Editing a minibinder against a MarR family regulator

The starting design was an 86-residue helical minibinder, lying with its first and third helices against a MarR family DNA-binding transcriptional regulator from Alphaproteobacteria. All structures and outcomes here are computed predictions, plausible but never verified by experiment.

Target: MSILSPQNSIPDALPGPPFFGALLRVVWQHVRDRMLQAIHEAGFADFQEAHFAVFSFPLPDGMRPSELARQKRMSRQAVNYLLSQLEDLGYVERRAADGSDRRLVYLTPRGHEVVAAIFGCLRQLHEQWSKEVGKERFDDFVDVLKQLSTKAQEPTNR

Starting binder: DDEEIYRRYIEEIRESLEELFLLLFLASNEEDFEQARDQMKNVKKLVDKASKYGDDGDEFKFYKRRFEFLKVQYRNSYKQYMRRNQ

Predicted structure:
Amino acid sequence: MSILSPQNSIPDALPGPPFFGALLRVVWQHVRDRMLQAIHEAGFADFQEAHFAVFSFPLPDGMRPSELARQKRMSRQAVNYLLSQLEDLGYVERRAADGSDRRLVYLTPRGHEVVAAIFGCLRQLHEQWSKEVGKERFDDFVDVLKQLSTKAQEPTNR
Amino acid sequence: DDEEIYRRYIEEIRESLEELFLLLFLASNEEDFEQARDQMKNVKKLVDKASKYGDDGDEFKFYKRRFEFLKVQYRNSYKQYMRRNQ
């Protein structure tokens, strides 16, 4: 299946930078759909699309819920709701650190299997798209995404 | 002081594992995979050093589990890379 399906027709040419966000959203939606399908096919049918809000990079593995809320730009209540669901389903667990009343969130072995399914899906999608657009062109696209992603994650010097 | 040194190693392990995750997630050429290999060696060194200062606490145990998982992901990703570029 190509990156763009006929049912999501795009005009012949999209001028200028204002359309990049819409294109990114369309492509990202497809990636999320493929990841969810791969997770379900791996045997994790109870994993829901909403869980990606917390079960995504940075992963809830060695983090405080408050830190996770800040990094995901979510309320603490929303994060705790989703973490409770993921814990009930066996994908994460919360443990008090020794000598502290603060709890950290960790992935369980079942949670790691979900991440493995995601990595497998992303590797398959990489190969598919590389064939569809050409290896050199897709490699350049990935390099651009890496550059932009790295820049967005750098802390400000002030 | 032994507790302070142990905690410093644990923090370094956490940070090094986050970096390793990103290296593997974004790896697309031989240089990227070389950096991931170097980081895996660094994580192993830190884990070995931390183990001399304490028993397996919960946090250390979870970081060792994450390291084992990332080693598997490295092997799978590098195998795919090698097939694409042979």

The binder's first helix laid F21, L22 and F25 on a hydrophobic patch formed by target F57, L59, F119 and L122. Its third helix ran from target Y106 past H112 to R123, while binder S28 and D32 met target K146. Each candidate was compared with the baseline, the best design up to that point.

The first candidate changed E to T at position 59, a third-helix glutamate that grazed target L104 and Y106. Carrying it, the binder was predicted to interact far more weakly than the baseline. No reliable pose emerged. Threonine suits helices poorly, which may have mattered.

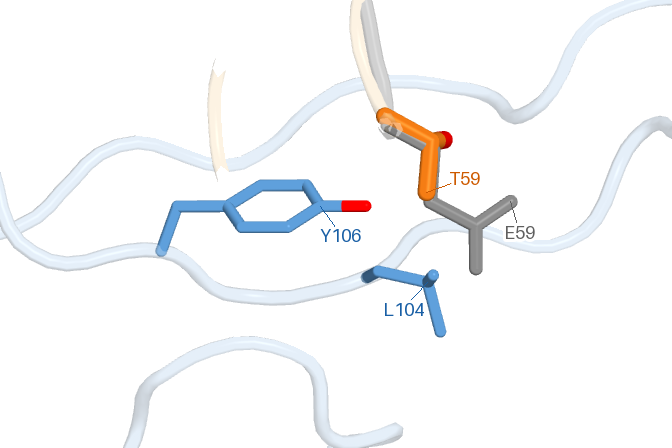
E to T at position 59, overlaid on the baseline pose near target L104 and Y106, with the old side chain gray, the new one orange and target residues blue. In every panel, a dashed line is a polar contact in that particular model; the text counts only contacts that most of the models share.

Next came L to M at position 22 with S to D at position 77. The leucine had rested on target F57, and the serine had hydrogen-bonded to target R123. Predicted binding showed a large loss. The binder had no convincing placement, and this pair alone could not show which edit was responsible.

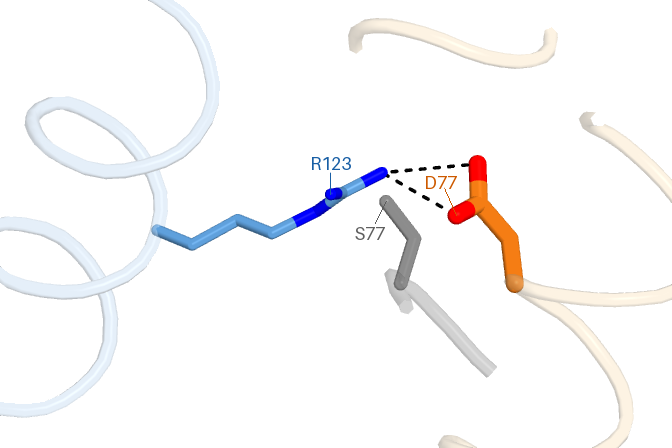
S to D at position 77, with target R123.

Another candidate combined L to V at position 22, against target F57, with N to V at position 85, where asparagine hydrogen-bonded to target K135. The pair probably impaired binding. V22 still touched F57, but V85 had no steady partner. Either the smaller side chain at 22 or the lost hydrogen bond could have been the cost.

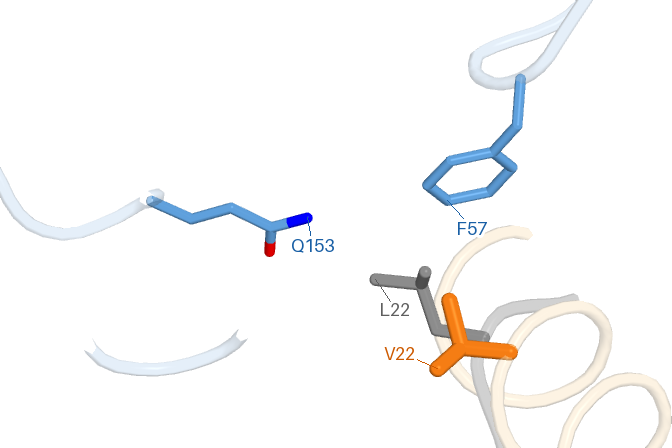
L to V at position 22, with target F57 and Q153.

E to M at position 59 again replaced the glutamate skimming target L104 and Y106. This variant was predicted to be a much weaker binder, and it found no dependable pose. Methionine favors helices, so losing the carboxylate seems a better explanation for both edits here, although such light contacts did not account for the size of the effect.

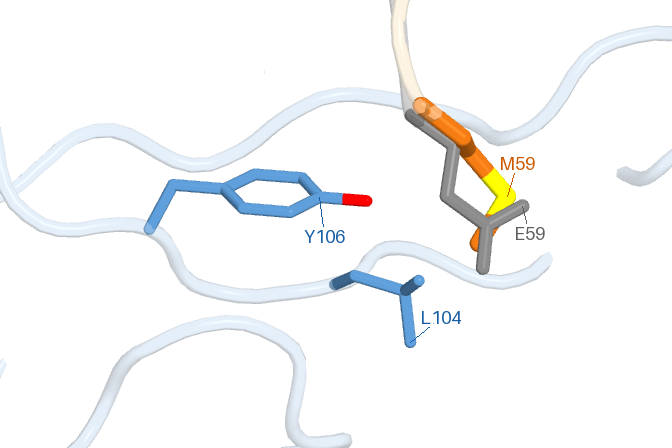
E to M at position 59, overlaid on the baseline pose near target L104 and Y106.

S to D at position 77 was then tried alone, replacing the hydroxyl bonded to target R123. The modelled interaction was far weaker than the baseline's, with no trustworthy pose. This edit was therefore enough to explain the earlier pair's loss. Aspartate beside arginine looks attractive, but the site may lack the room or geometry for a carboxylate.

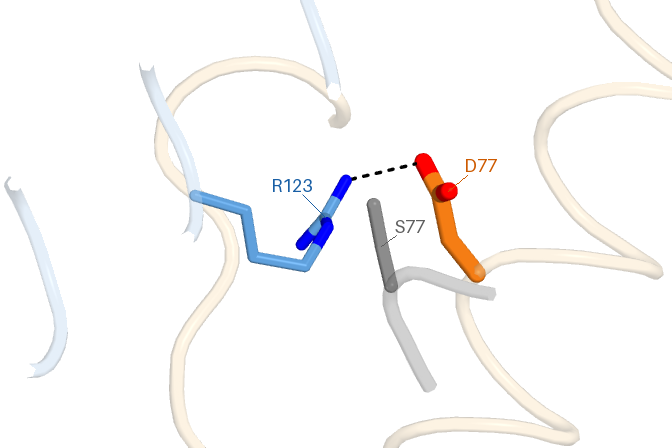
S to D at position 77, beside target R123.

F to Y at position 62 added a hydroxyl to a third-helix ring lying against target E93, R95 and Y106. The predicted result was a gain, and this became the baseline. Y62 touched target D61, Y106 and H112, and hydrogen-bonded to D61 and the L107 backbone. Binder E59 and R66 gained hydrogen bonds to target Y106 and H112 respectively, while binder D58 lost its salt bridge to target R95. The hydroxyl plausibly suited this polar pocket.

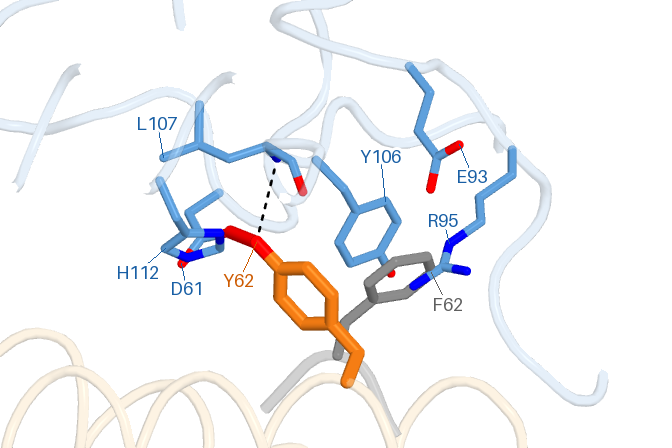
F to Y at position 62, with target D61, E93, R95, Y106, L107 and H112.

The next candidate paired Y to F at position 62, removing that hydroxyl, with F to Y at position 69, whose ring sat on target H112, V115, A116 and F119. Together they probably impaired binding severely, and no clear pose was found. F62 had docked in the starting design, which cast suspicion on burying a hydroxyl at 69, though that edit was not isolated.

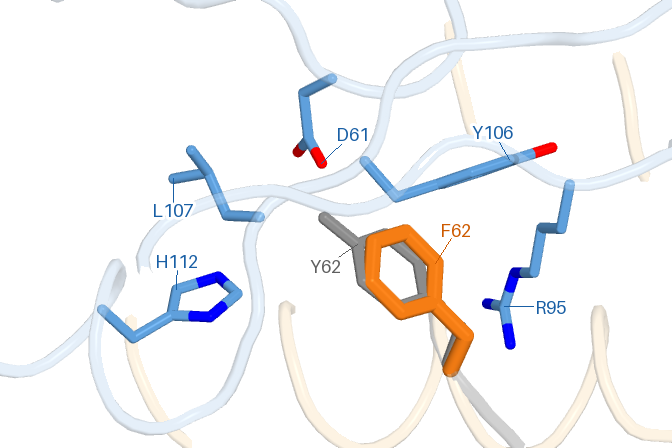
Y to F at position 62, overlaid on the baseline pose near target D61, Y106, L107 and H112.

F to Q at position 69 replaced the same ring, on target H112, V115, A116 and F119, with an amide. The variant was computed to be a far weaker binder and had no settled placement. A flexible polar side chain presumably covered this largely nonpolar surface poorly.

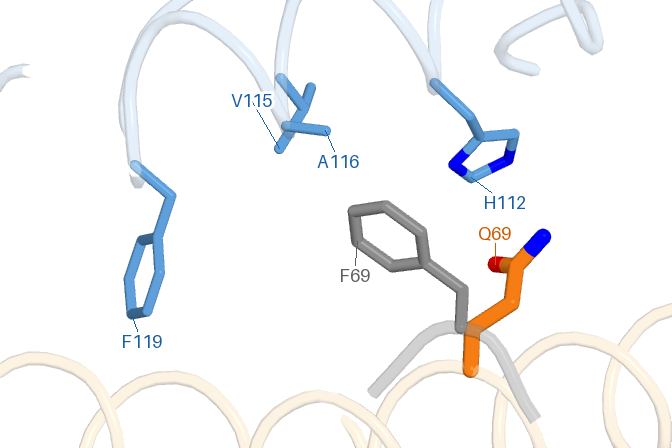
F to Q at position 69, with target H112, V115, A116 and F119.

Q to M at position 80 altered a third-helix glutamine that leaned on target R123 and hydrogen-bonded to its backbone. The predicted interaction was weaker than the baseline's. M80 touched target R123 and E127 but could not replace the amide's hydrogen bond, the likely cost.

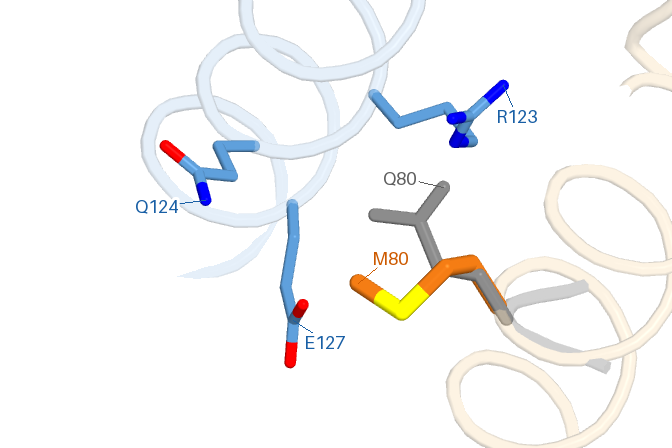
Q to M at position 80, with target R123, Q124 and E127.

N to E at position 85 changed the residue that touched and hydrogen-bonded to target K135. Predicted binding came out about level, so the baseline stayed. E85 formed a salt bridge with K135 but sat near target D139, and attraction and repulsion may have cancelled.

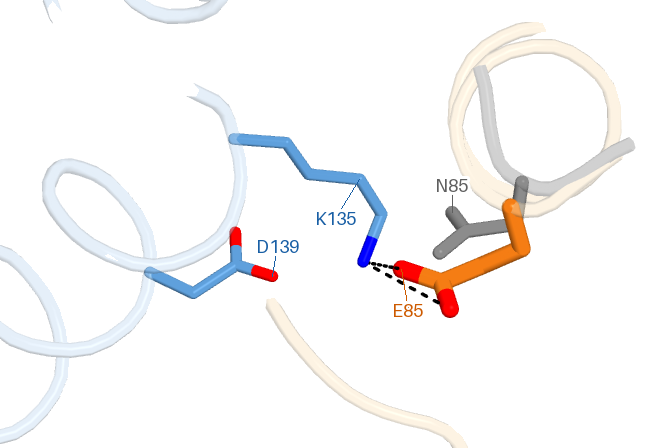
N to E at position 85, with target K135 and D139.

Y to A at position 62 removed the ring and its hydrogen bonds to target D61 and L107. This probably made little difference to binding, and tyrosine was kept. A62 touched only target Y106, but binder R65 bonded to the L107 backbone and formed a salt bridge with target E93, while binder D58 touched target R95. Neighbors apparently made up for the missing ring.

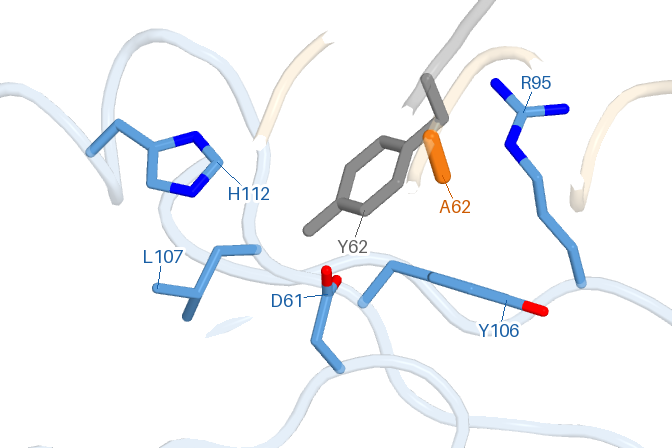
Y to A at position 62, with target D61, R95, Y106, L107 and H112.

Q to G at position 73 deleted a side chain that lay on target F119 and hydrogen-bonded to target R123. The variant was predicted to bind far more weakly and yielded no credible pose. Glycine offered neither contact and may also have loosened the third helix.

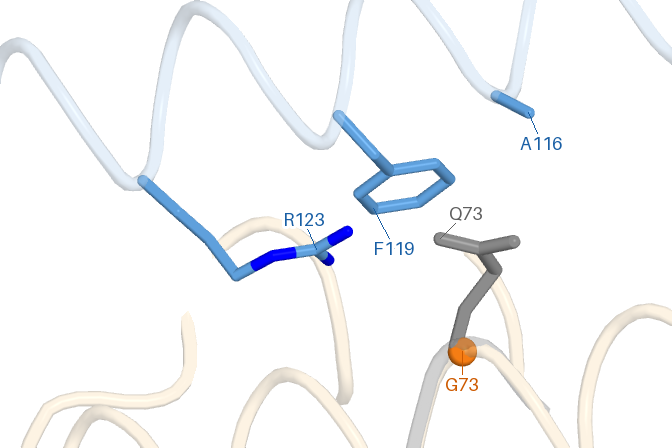
Q to G at position 73, overlaid on the baseline pose near target A116, F119 and R123.

Y to Q at position 6 changed a first-helix residue with no lasting target contact. The modelled interaction roughly matched the baseline's, and the edit was not kept. Q6 also stayed off the target, which probably explained the parity, although binder E59 lost its bond to target Y106.

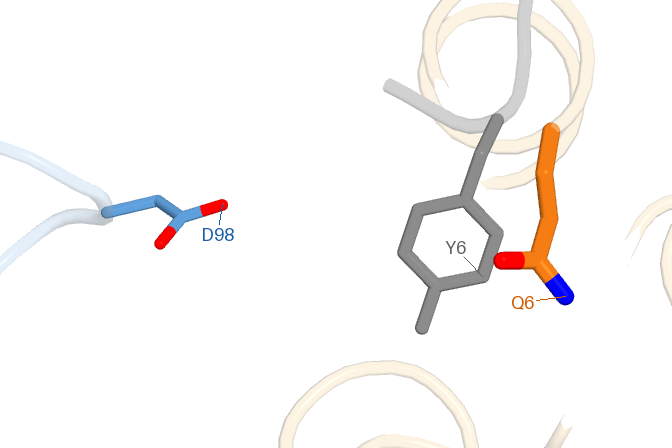
Y to Q at position 6, with target D98.

F to I at position 69 put an aliphatic side chain where the ring met target H112, V115, A116 and F119. Predicted binding suffered a large loss, with no reliable pose. Hydrophobicity alone was apparently insufficient, and the site seemed to need a flat, nonpolar ring.

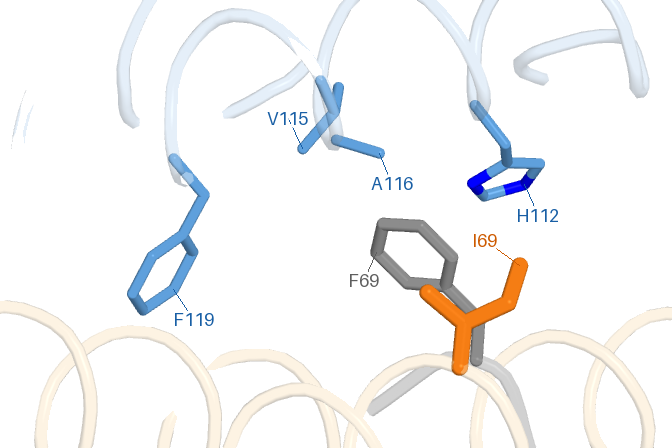
F to I at position 69, with target H112, V115, A116 and F119.

Y to L at position 62 replaced the tyrosine contacting target D61, Y106, L107 and H112. It probably impaired binding greatly. L62 rested on target R95 and Y106, and binder R66 lost its bond to target H112. Leucine may have filled the space without supplying polar bonds or letting binder R65 supply them, but the contacts only partly explained the gap from alanine.

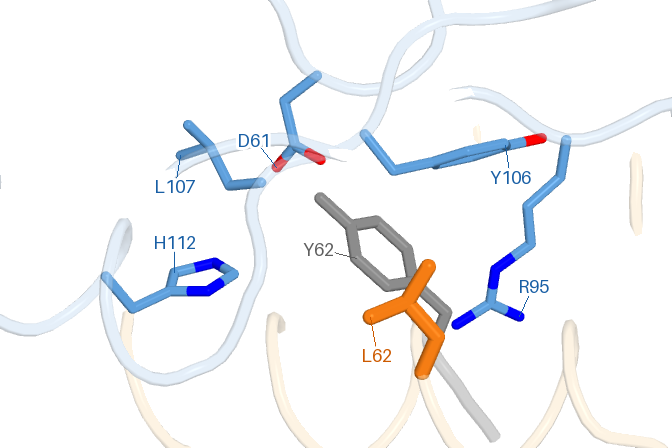
Y to L at position 62, with target D61, R95, Y106, L107 and H112.

N to E at position 76 changed a third-helix residue that just brushed target R123. The variant was a stronger binder in the prediction and became the baseline. E76 still only brushed R123. Elsewhere, binder R14 gained a salt bridge to target D61 and binder E18 reached target F57, while binder Y62 and R66 lost their polar bonds to D61. Longer-range attraction to R123 may have helped, but no direct contact explained the gain.

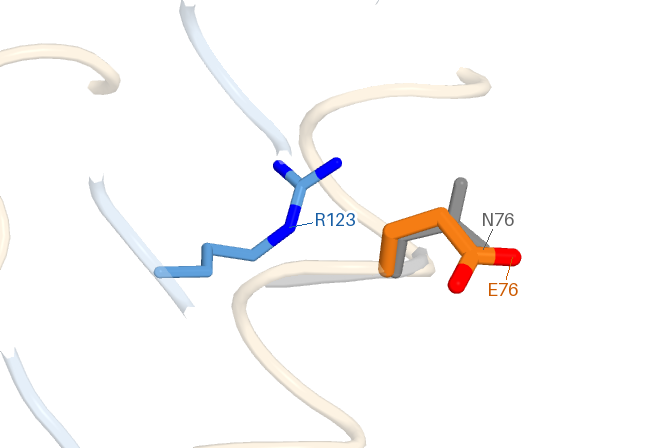
N to E at position 76, with target R123.

K to A at position 79, which had no steady partner, came with Q to F at position 80, which had bonded to the target's R123 backbone. The predicted interaction was far weaker than the baseline's. A79 stayed clear of the target, F80 touched target R123 and E127 without the hydrogen bond, and the new contacts of binder R14 and E18 disappeared. This echoed methionine at 80, though the two edits were not separated.

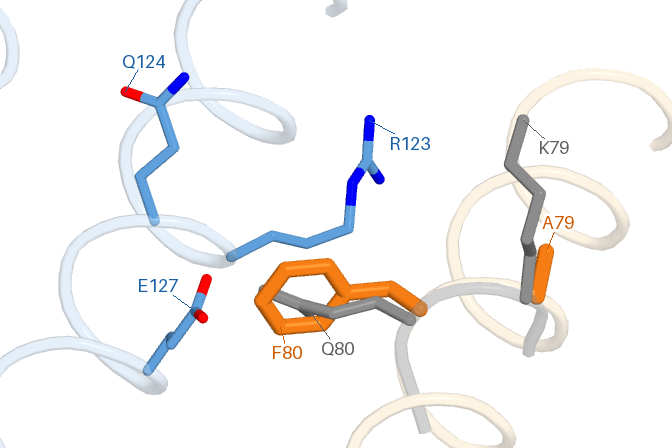
Q to F at position 80 and K to A at position 79, with target R123, Q124 and E127.

E to R at position 18 was combined with S to T at position 28. The first-helix glutamate had touched target F57 while sitting near the like-charged target D61, and the loop serine had hydrogen-bonded to target K146. Predicted binding showed a large gain, and both edits were kept. R18 lay on target F57 and P58 and formed salt bridges with D61 and E67. T28 kept the K146 bond and added contact with target H126 and V142. Turning repulsion into attraction and adding a methyl group could both have helped, but neither was tested alone.

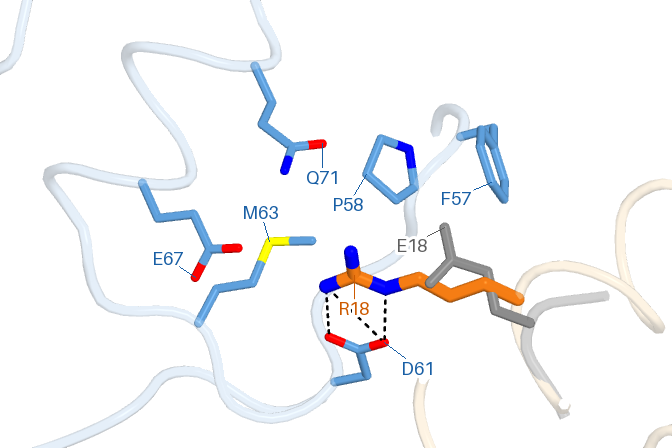
E to R at position 18, with target F57, P58, D61 and E67.

That candidate was the best overall, with a confidently modelled interface and predicted binding far above the start. It carried R18, T28, Y62 and E76.

Final binder: DDEEIYRRYIEEIRESLRELFLLLFLATNEEDFEQARDQMKNVKKLVDKASKYGDDGDEFKYYKRRFEFLKVQYRESYKQYMRRNQ

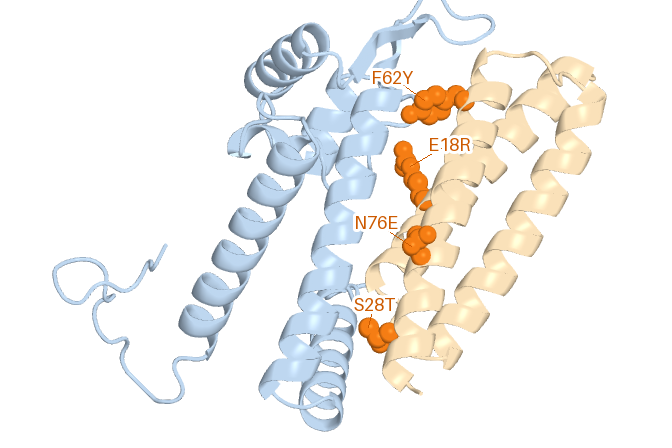
The final complex, with the target pale blue, the binder pale orange and side chains that differ from the start as orange spheres.

The predictions favored a hydrophobic center with well-matched polar edges. Binder F21, L22 and F25 covered the target patch around F57 and F119, and position 69 needed phenylalanine against target H112, V115 and A116. Around target R123, the preferred binder residues were Q73, S77 and Q80, all neutral hydrogen bonders, with E76 at the fringe. Acidic target D61 and E67 suited arginines at binder positions 14 and 18, while target K146 paired with binder T28 and D32. Position 62 did best with tyrosine or alanine, position 59 with its glutamate, and position 85 with asparagine or glutamate facing target K135.

The predictions disfavored glutamine or isoleucine at 69, glycine at 73, aspartate at 77, leucine at 62, threonine or methionine at 59, and a hydrophobic replacement for the amide at 80.